# Mutating a nanobody against a Parasphingorhabdus DNA transformation protein

The target was a DNA transformation protein from Parasphingorhabdus.

Target sequence: MPVSAEYKEFLQELFEPLGRIKTKSMFGVDGVFMKLPDGDLMFGLIADETLYLKVDDTTRADFEAEDKRPFVYESKNGKQDVASYYELPEALYDEPDVFSDWARKAFDVALRAKKPKKKRKNKS

Starting nanobody, numbered sequentially along the chain: EVQLVESGGGLVQAGGSLRLFCAASGFTVSSYFMAWLRQAPGKRREWVALIFADGATLYADSVKDRFTISRDNAKNTVSLQMNSLKPEDTAIYFCARIDGVTEPLWGQGTQVTVSS

Predicted starting complex, target first:
């Protein structure tokens, strides 16, 4: 389902202390990106007007302490967890300073995961 | 009219320190997400340090605890203090203004060379 313009504007206000975000439609979700000098960085996703933030082992416990779980992709073969994206606790929508802290951590996680890759040589 | 100019680069021995400066004109640095990136010969450009509009900072793992990004709102500059320099820090260092949606503004870069 398309994400509403009102929800996108709301997220822009929440993200404002970091910078402007852009969203890109993907299969079944919208990715949340910032255009950086070395390319676009995805650090969130939106599904069904719910924001999910990028996580790794350094931040996952914070989300689990709030009883949040990974984004679940539903396919014909059943539900699959996307372990790198967790649902934002609802209370943070009303707590801009805390939201900004969690958003910056997600940004940092995404930036660290952006490692230089070896050139692919397996063409055949 | 809108410009970023980097300075403070040079040759330094391993273990030494340098301070880079980024002077901004045509806009106020405290209103923007600002960054330092670097590019070594034959390598891709990599981010080094970031400072968000609200003043919070992030660092690449390779420079954490050695480099400090800061800004001076009165002088409209962003700086990068680089301590405990290593030969692998050798690169052209660029200052960038990031808006998040449009193309970032770049400076011309300043060369840092760390000799062993």
């Amino acid at each position: 389902m398309p994400v509403s313009a009102e929800y996108k504007e709301f997220l822009q206000e929440l993200f404002e202390p970091l910078g402007r975000i852009k969203t890109k439609s993907m299969f079944g979700v919208d990715g949340v990106f910032m255009k950086l000098p070395d390319g676009d960085l995805m650090f969130g996703l939106i599904a069904d007007e719910t924001l999910y933030l990028k996580v790794d082992d350094t931040t996952r416990a914070d989300f689990e302490a709030e009883d949040k779980r990974p984004f679940v992709y539903e396919s014909k073969n059943g539900k699959q967890d996307v372990a790198s994206y967790y649902e934002l606790p609802e209370a943070l929508y009303d707590e801009p300073d805390v939201f900004s802290d969690w958003a910056r951590k997600a940004f940092d996680v995404a930036l660290r995961a952006k490692k230089p890759k070896k050139k692919r040589k397996n063409k055949s | 009219e809108v410009q970023l100019v980097e300075s403070g680069g040079g040759l330094v021995q391993a273990g030494g320190s340098l301070r880079l400066f980024c002077a901004a004109s045509g806009f106020t640095v405290s209103s923007y997400f600002m960054a330092w990136l670097r590019q070594a010969p034959g390598k891709r450009r990599e981010w080094v340090a970031l400072i968000f509009a609200d003043g919070a900072t992030l660092y690449a793992d390779s420079v954490k605890d050695r480099f400090t990004i800061s800004r001076d709102n009165a002088k409209n500059t962003v700086s990068l203090q680089m301590n405990s320099l290593k030969p692998e820090d050798t690169a052209i260092y660029f200052c960038a203004r990031i808006d998040g949606v449009t193309e970032p503004l770049w400076g011309q870069g300043t060369q840092v060379t760390v000799s062993s």

All structures and binding outcomes here were predicted from computer models, and none was measured.

1. D54→E, in the binder's CDR2, gave lower predicted affinity than the starting design. Aspartate had rested against target P17 and formed a salt bridge with target R104. Glutamate kept both interactions and added packing against R104, so the contacts did not explain the loss. The starting design remained the running best.

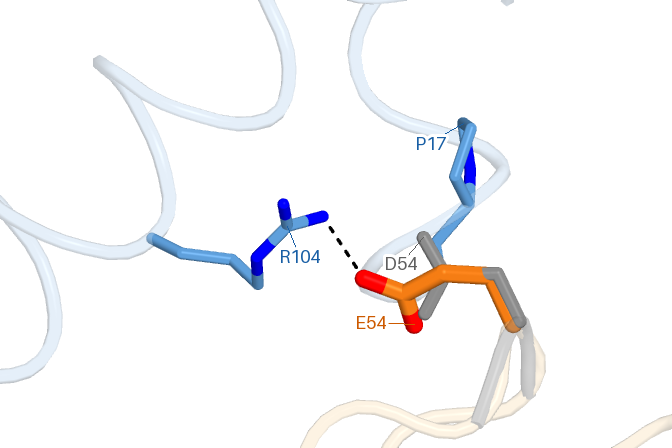
D54→E beside target P17 and R104, with the old side chain gray, the new one orange and target residues blue. In every panel, a dashed line is a polar contact in that particular model; the text counts only contacts that most of the models share.

2. A53→L, also in CDR2, was computed to be favorable and became the running best. Alanine had only grazed target P17. Leucine settled against it, and the backbones of binder L53 and D54 both gained hydrogen bonds to that proline. The larger side chain may have helped seat the loop.

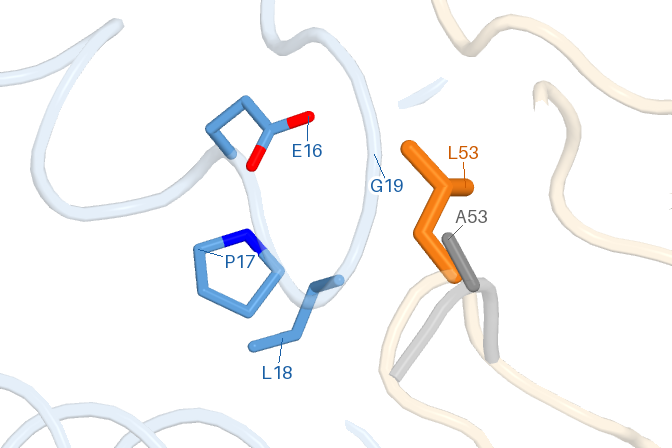
A53→L with target E16, P17, L18 and G19.

3. With G100→Y in CDR3, predicted affinity fell far below the running best. Glycine had made a backbone hydrogen bond with target K35. Tyrosine instead touched target R20–K22 and F33–K35 and hydrogen-bonded to target D40. Binder D99 lost its backbone bond to target R20, and binder L53 lost its hold on target P17, suggesting that the bulky ring displaced the binder.

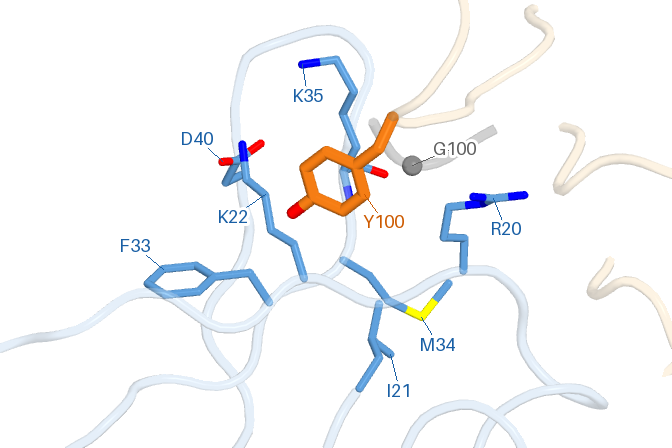
G100→Y, with the old binder laid onto the new pose, among target R20–K22, F33–K35 and D40.

4. A96→I, at the base of CDR3, raised predicted affinity and was carried forward alongside L53. Alanine had scarcely reached target P37, whereas isoleucine lay against it. A larger hydrophobic side chain plausibly filled spare room beside the nonpolar proline ring.

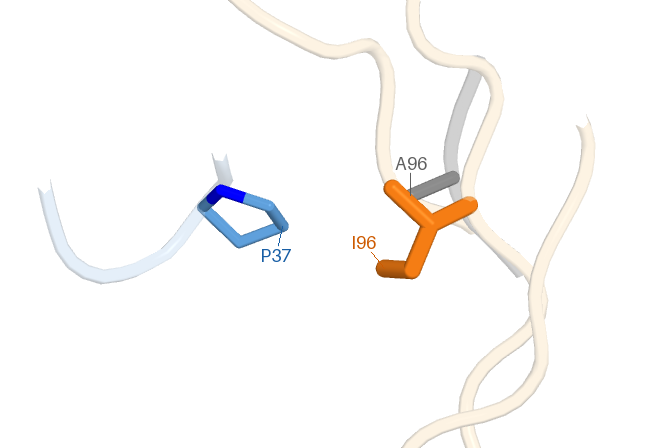
A96→I next to target P37.

5. The CDR3 mutation G100→S was computed to be strongly unfavorable. In place of glycine's backbone bond to target K35, serine hydrogen-bonded to the target backbone at R20 and K35 and touched I21 and K22. Binder D99 again lost its backbone bond to R20, so even a small side chain seemed to disturb the loop.

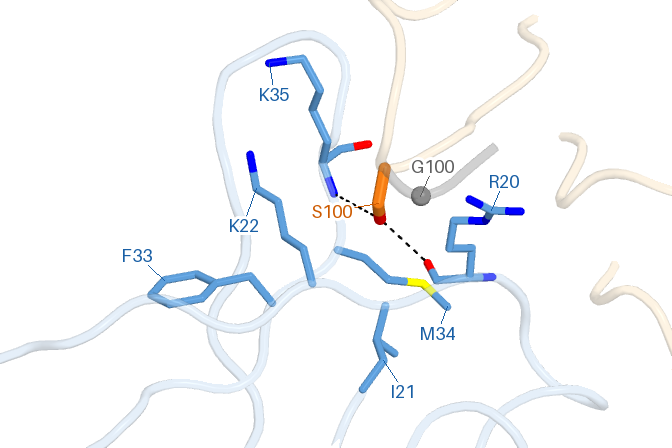
G100→S among target R20–K22 and F33–K35.

6. Predicted affinity dropped with D54→T in CDR2. Threonine still touched target P17 but lacked aspartate's backbone bond to it and, being neutral, could not form the salt bridge with target R104. Together with the glutamate mutant, this suggested that both charge and length mattered here.

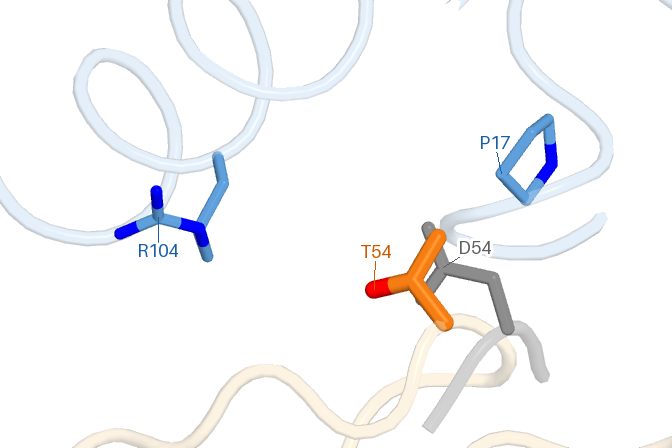
D54→T with target P17 and R104.

7. The CDR2 mutant L58→Y had lower predicted affinity than the running best. Leucine and tyrosine both leaned on target D108, on a helix. The larger ring found no new partner, and the contacts gave no clear reason for the decline.

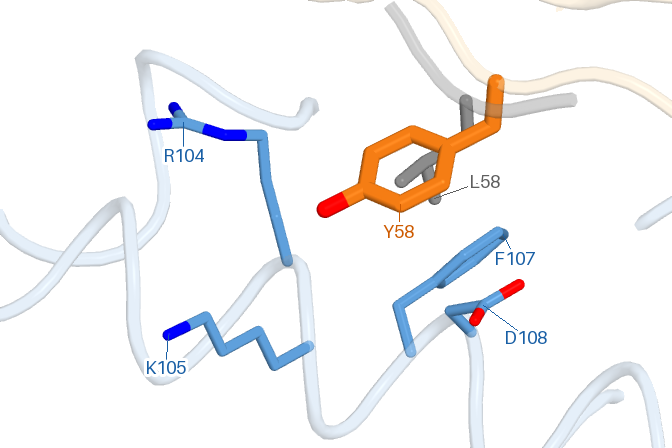
L58→Y near target R104, K105, F107 and D108.

8. V101→E, in CDR3, was computed to be unfavorable. Valine had lain against target R20. Glutamate kept that contact and added a salt bridge to R20, a hydrogen bond to target Q12 and contact with target K22. However, binder D99 lost its own salt bridge to R20, and binder P104 parted from target K35. The two acids may have competed for one arginine.

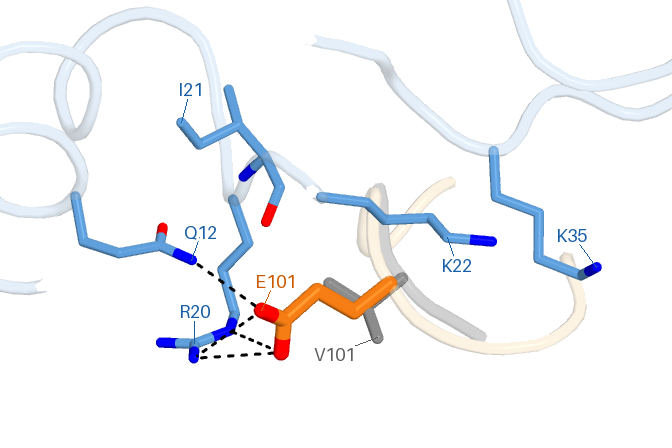
V101→E with target Q12, R20, I21, K22 and K35.

9. F52→L in CDR2 sharply lowered predicted affinity. Phenylalanine had fitted against target L18, R104 and F107, and leucine reached only L18 and R104. Binder L58 gained contact with R104, but binder A56 lost it and the salt bridge from binder D54 broke. The ring may therefore have helped position R104 as well as covering F107.

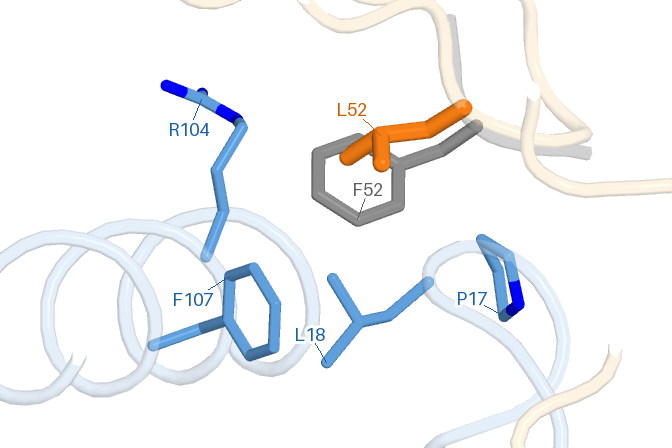
F52→L among target P17, L18, R104 and F107.

10. F52→V was also computed to be unfavorable. Of phenylalanine's partners, the short valine retained only target L18. Binder D54 again lost its salt bridge to target R104, and binder D99 its backbone bond to target R20. The contacts did not explain why valine cost less than leucine.

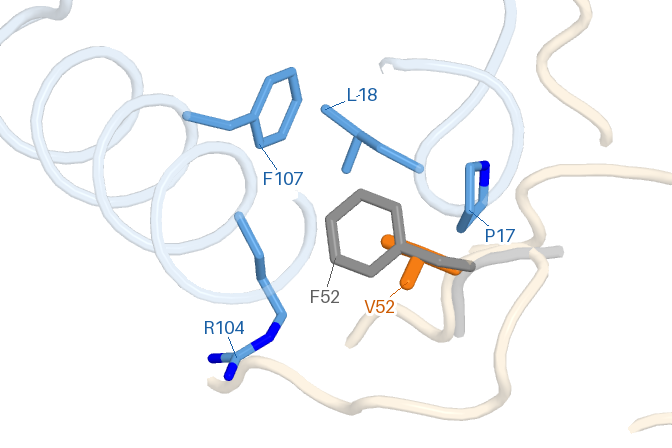
F52→V among target P17, L18, R104 and F107.

11. For L58→K in CDR2, predicted affinity was lower than for the running best. Lysine gave up leucine's contact with target D108 and merely brushed target R104, while binder I96 lost touch with target P37. A nearby acid might seem to invite a positive charge, but no salt bridge formed.

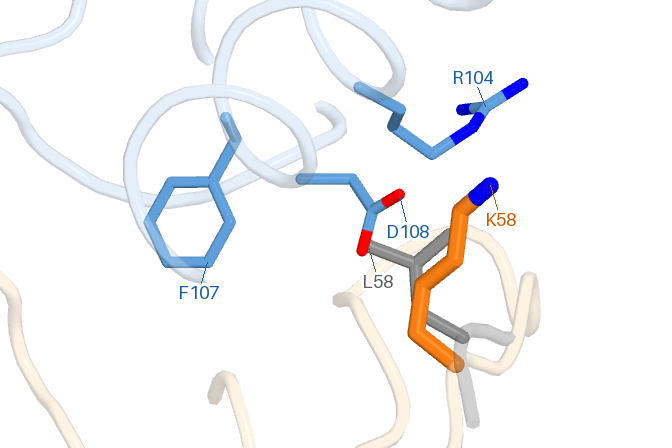
L58→K near target R104, F107 and D108.

12. The CDR2 mutation F52→S reduced predicted affinity. Small, polar serine touched target L18 but no longer R104 or F107. Binder D54 traded its R104 salt bridge for a hydrogen bond to target S100, and binder I98 and D99 lost their respective packing with target P37 and backbone bond to target R20. New contacts from binder F33 and R44 apparently did not compensate.

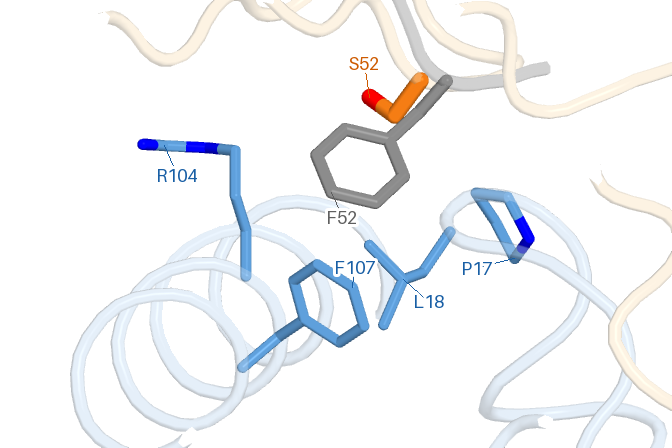
F52→S among target P17, L18, R104 and F107.

13. F52→H was computed to be unfavorable as well. Histidine preserved phenylalanine's contacts with target L18, R104 and F107 and added a hydrogen bond to the L18 backbone. A smaller, more polar ring probably suited this largely hydrophobic site less well. Taken together, the substitutions suggested a need for both size and nonpolar character.

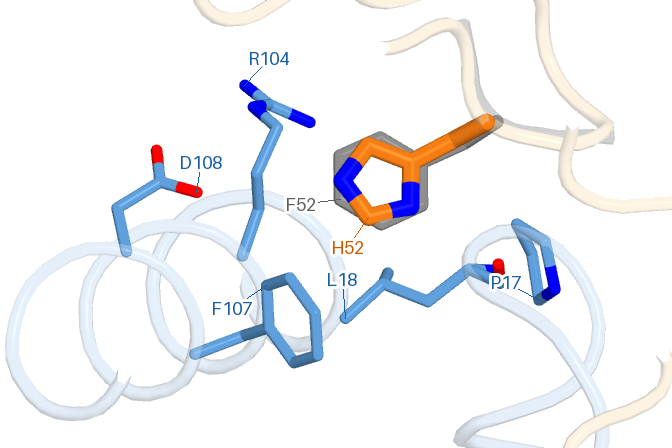
F52→H among target P17, L18, R104, F107 and D108.

14. G100→A in CDR3 brought a large drop in predicted affinity. Alanine touched target R20 and I21 but lost glycine's backbone bond to K35, and binder P104 left target K35 and L36. As with tyrosine and serine, the backbone bond from binder D99 to target R20 disappeared. This position probably needed glycine's tiny size or its backbone freedom.

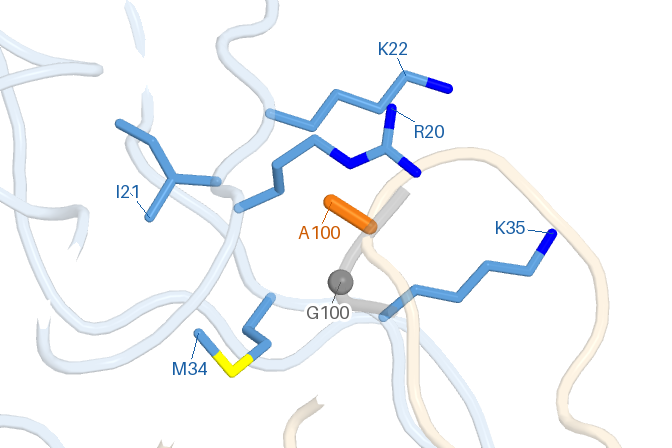
G100→A with target R20–K22, M34 and K35.

15. L53→R in CDR2 was computed to be favorable, giving a new running best with R53 and I96. In the preceding model, leucine made a backbone bond to target P17 and lay against G19. Arginine kept both, added a backbone bond and packing with target L18, and formed a salt bridge with target E16. These gains presumably outweighed the loss of contact between binder I96 and target P37.

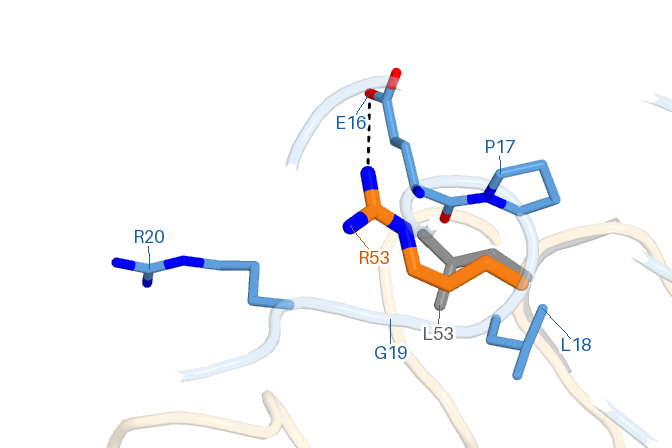
L53→R beside target E16, P17, L18, G19 and R20.

16. Predicted affinity was lower with the CDR3 mutation V101→D. Aspartate replaced valine's packing against target R20 with a salt bridge and touched target K22. Binder D99 meanwhile lost both its backbone bond and its packing with R20. Once more, a second acid seemed to unsettle an existing pairing.

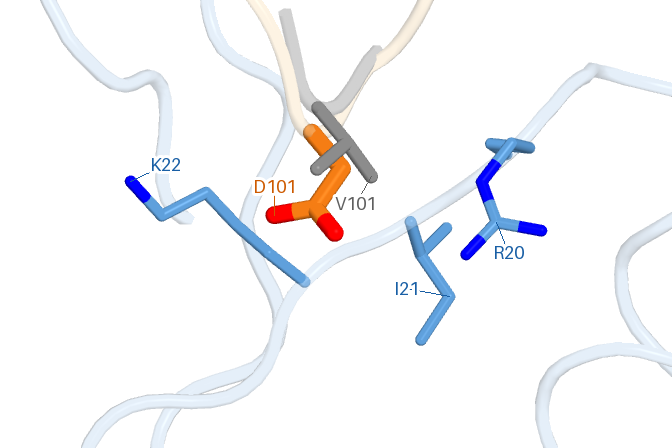
V101→D with target R20, I21 and K22.

17. V101→E, now on the running best containing R53, was computed to be strongly unfavorable. Glutamate touched target R20 as valine had, this time without a salt bridge. The backbone bond to R20 shifted from binder D99 to G100, binder I96 replaced I98 against target P37, and binder R53 lost its packing with target L18. Each acidic mutant at this position had thus disturbed D99, though in differing ways.

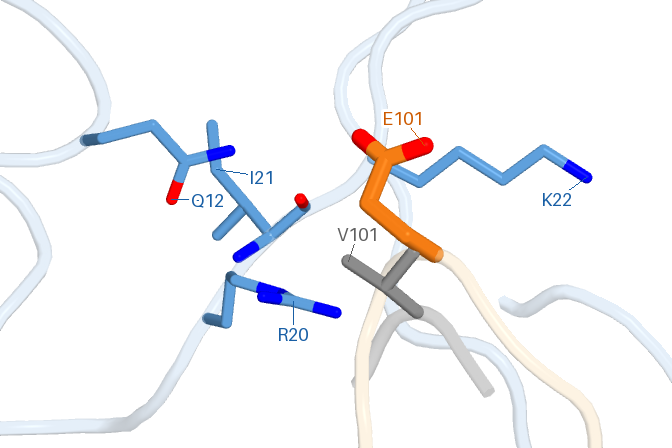
V101→E with target Q12, R20, I21 and K22.

The overall best was mutant 15, which carried A53→R/A96→I relative to the start. Its modeled interface was confident, and its predicted affinity was far higher than that of the starting nanobody.

Final sequence: EVQLVESGGGLVQAGGSLRLFCAASGFTVSSYFMAWLRQAPGKRREWVALIFRDGATLYADSVKDRFTISRDNAKNTVSLQMNSLKPEDTAIYFCIRIDGVTEPLWGQGTQVTVSS

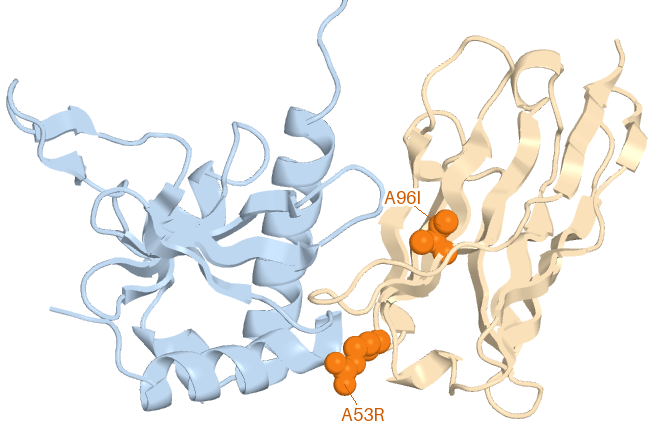
The whole final complex, with the target pale blue, the binder pale orange and side chains that differ from the start as orange spheres.

In CDR2, the predictions favored a large, nonpolar ring at binder position 52, where phenylalanine met target L18, R104 and F107. They favored arginine at 53, reaching target E16 while its backbone bonded to P17 and L18, and a short acid at 54 to pair with target R104. At 58, leucine was preferred to tyrosine or lysine.

In CDR3, they favored glycine at 100 and valine over either acid at 101, preserving the backbone bonds from binder D99 to target R20 and from binder G100 to target K35. Isoleucine was preferred to alanine at 96, although its contact with target P37 was absent from the final model.

Other positions contributed contacts but were never mutated. Binder L37, W47, I98, P104 and W106 surrounded target P37, binder F33 lay against target M34 and F107, and binder D61, D99 and E103 formed salt bridges with target R112, R20 and K35, respectively. The predictions argued most strongly against adding a side chain at 100, and consistently against replacing F52 or placing a second acid beside D99. Extra contacts tended not to pay when they cost existing backbone bonds or salt bridges.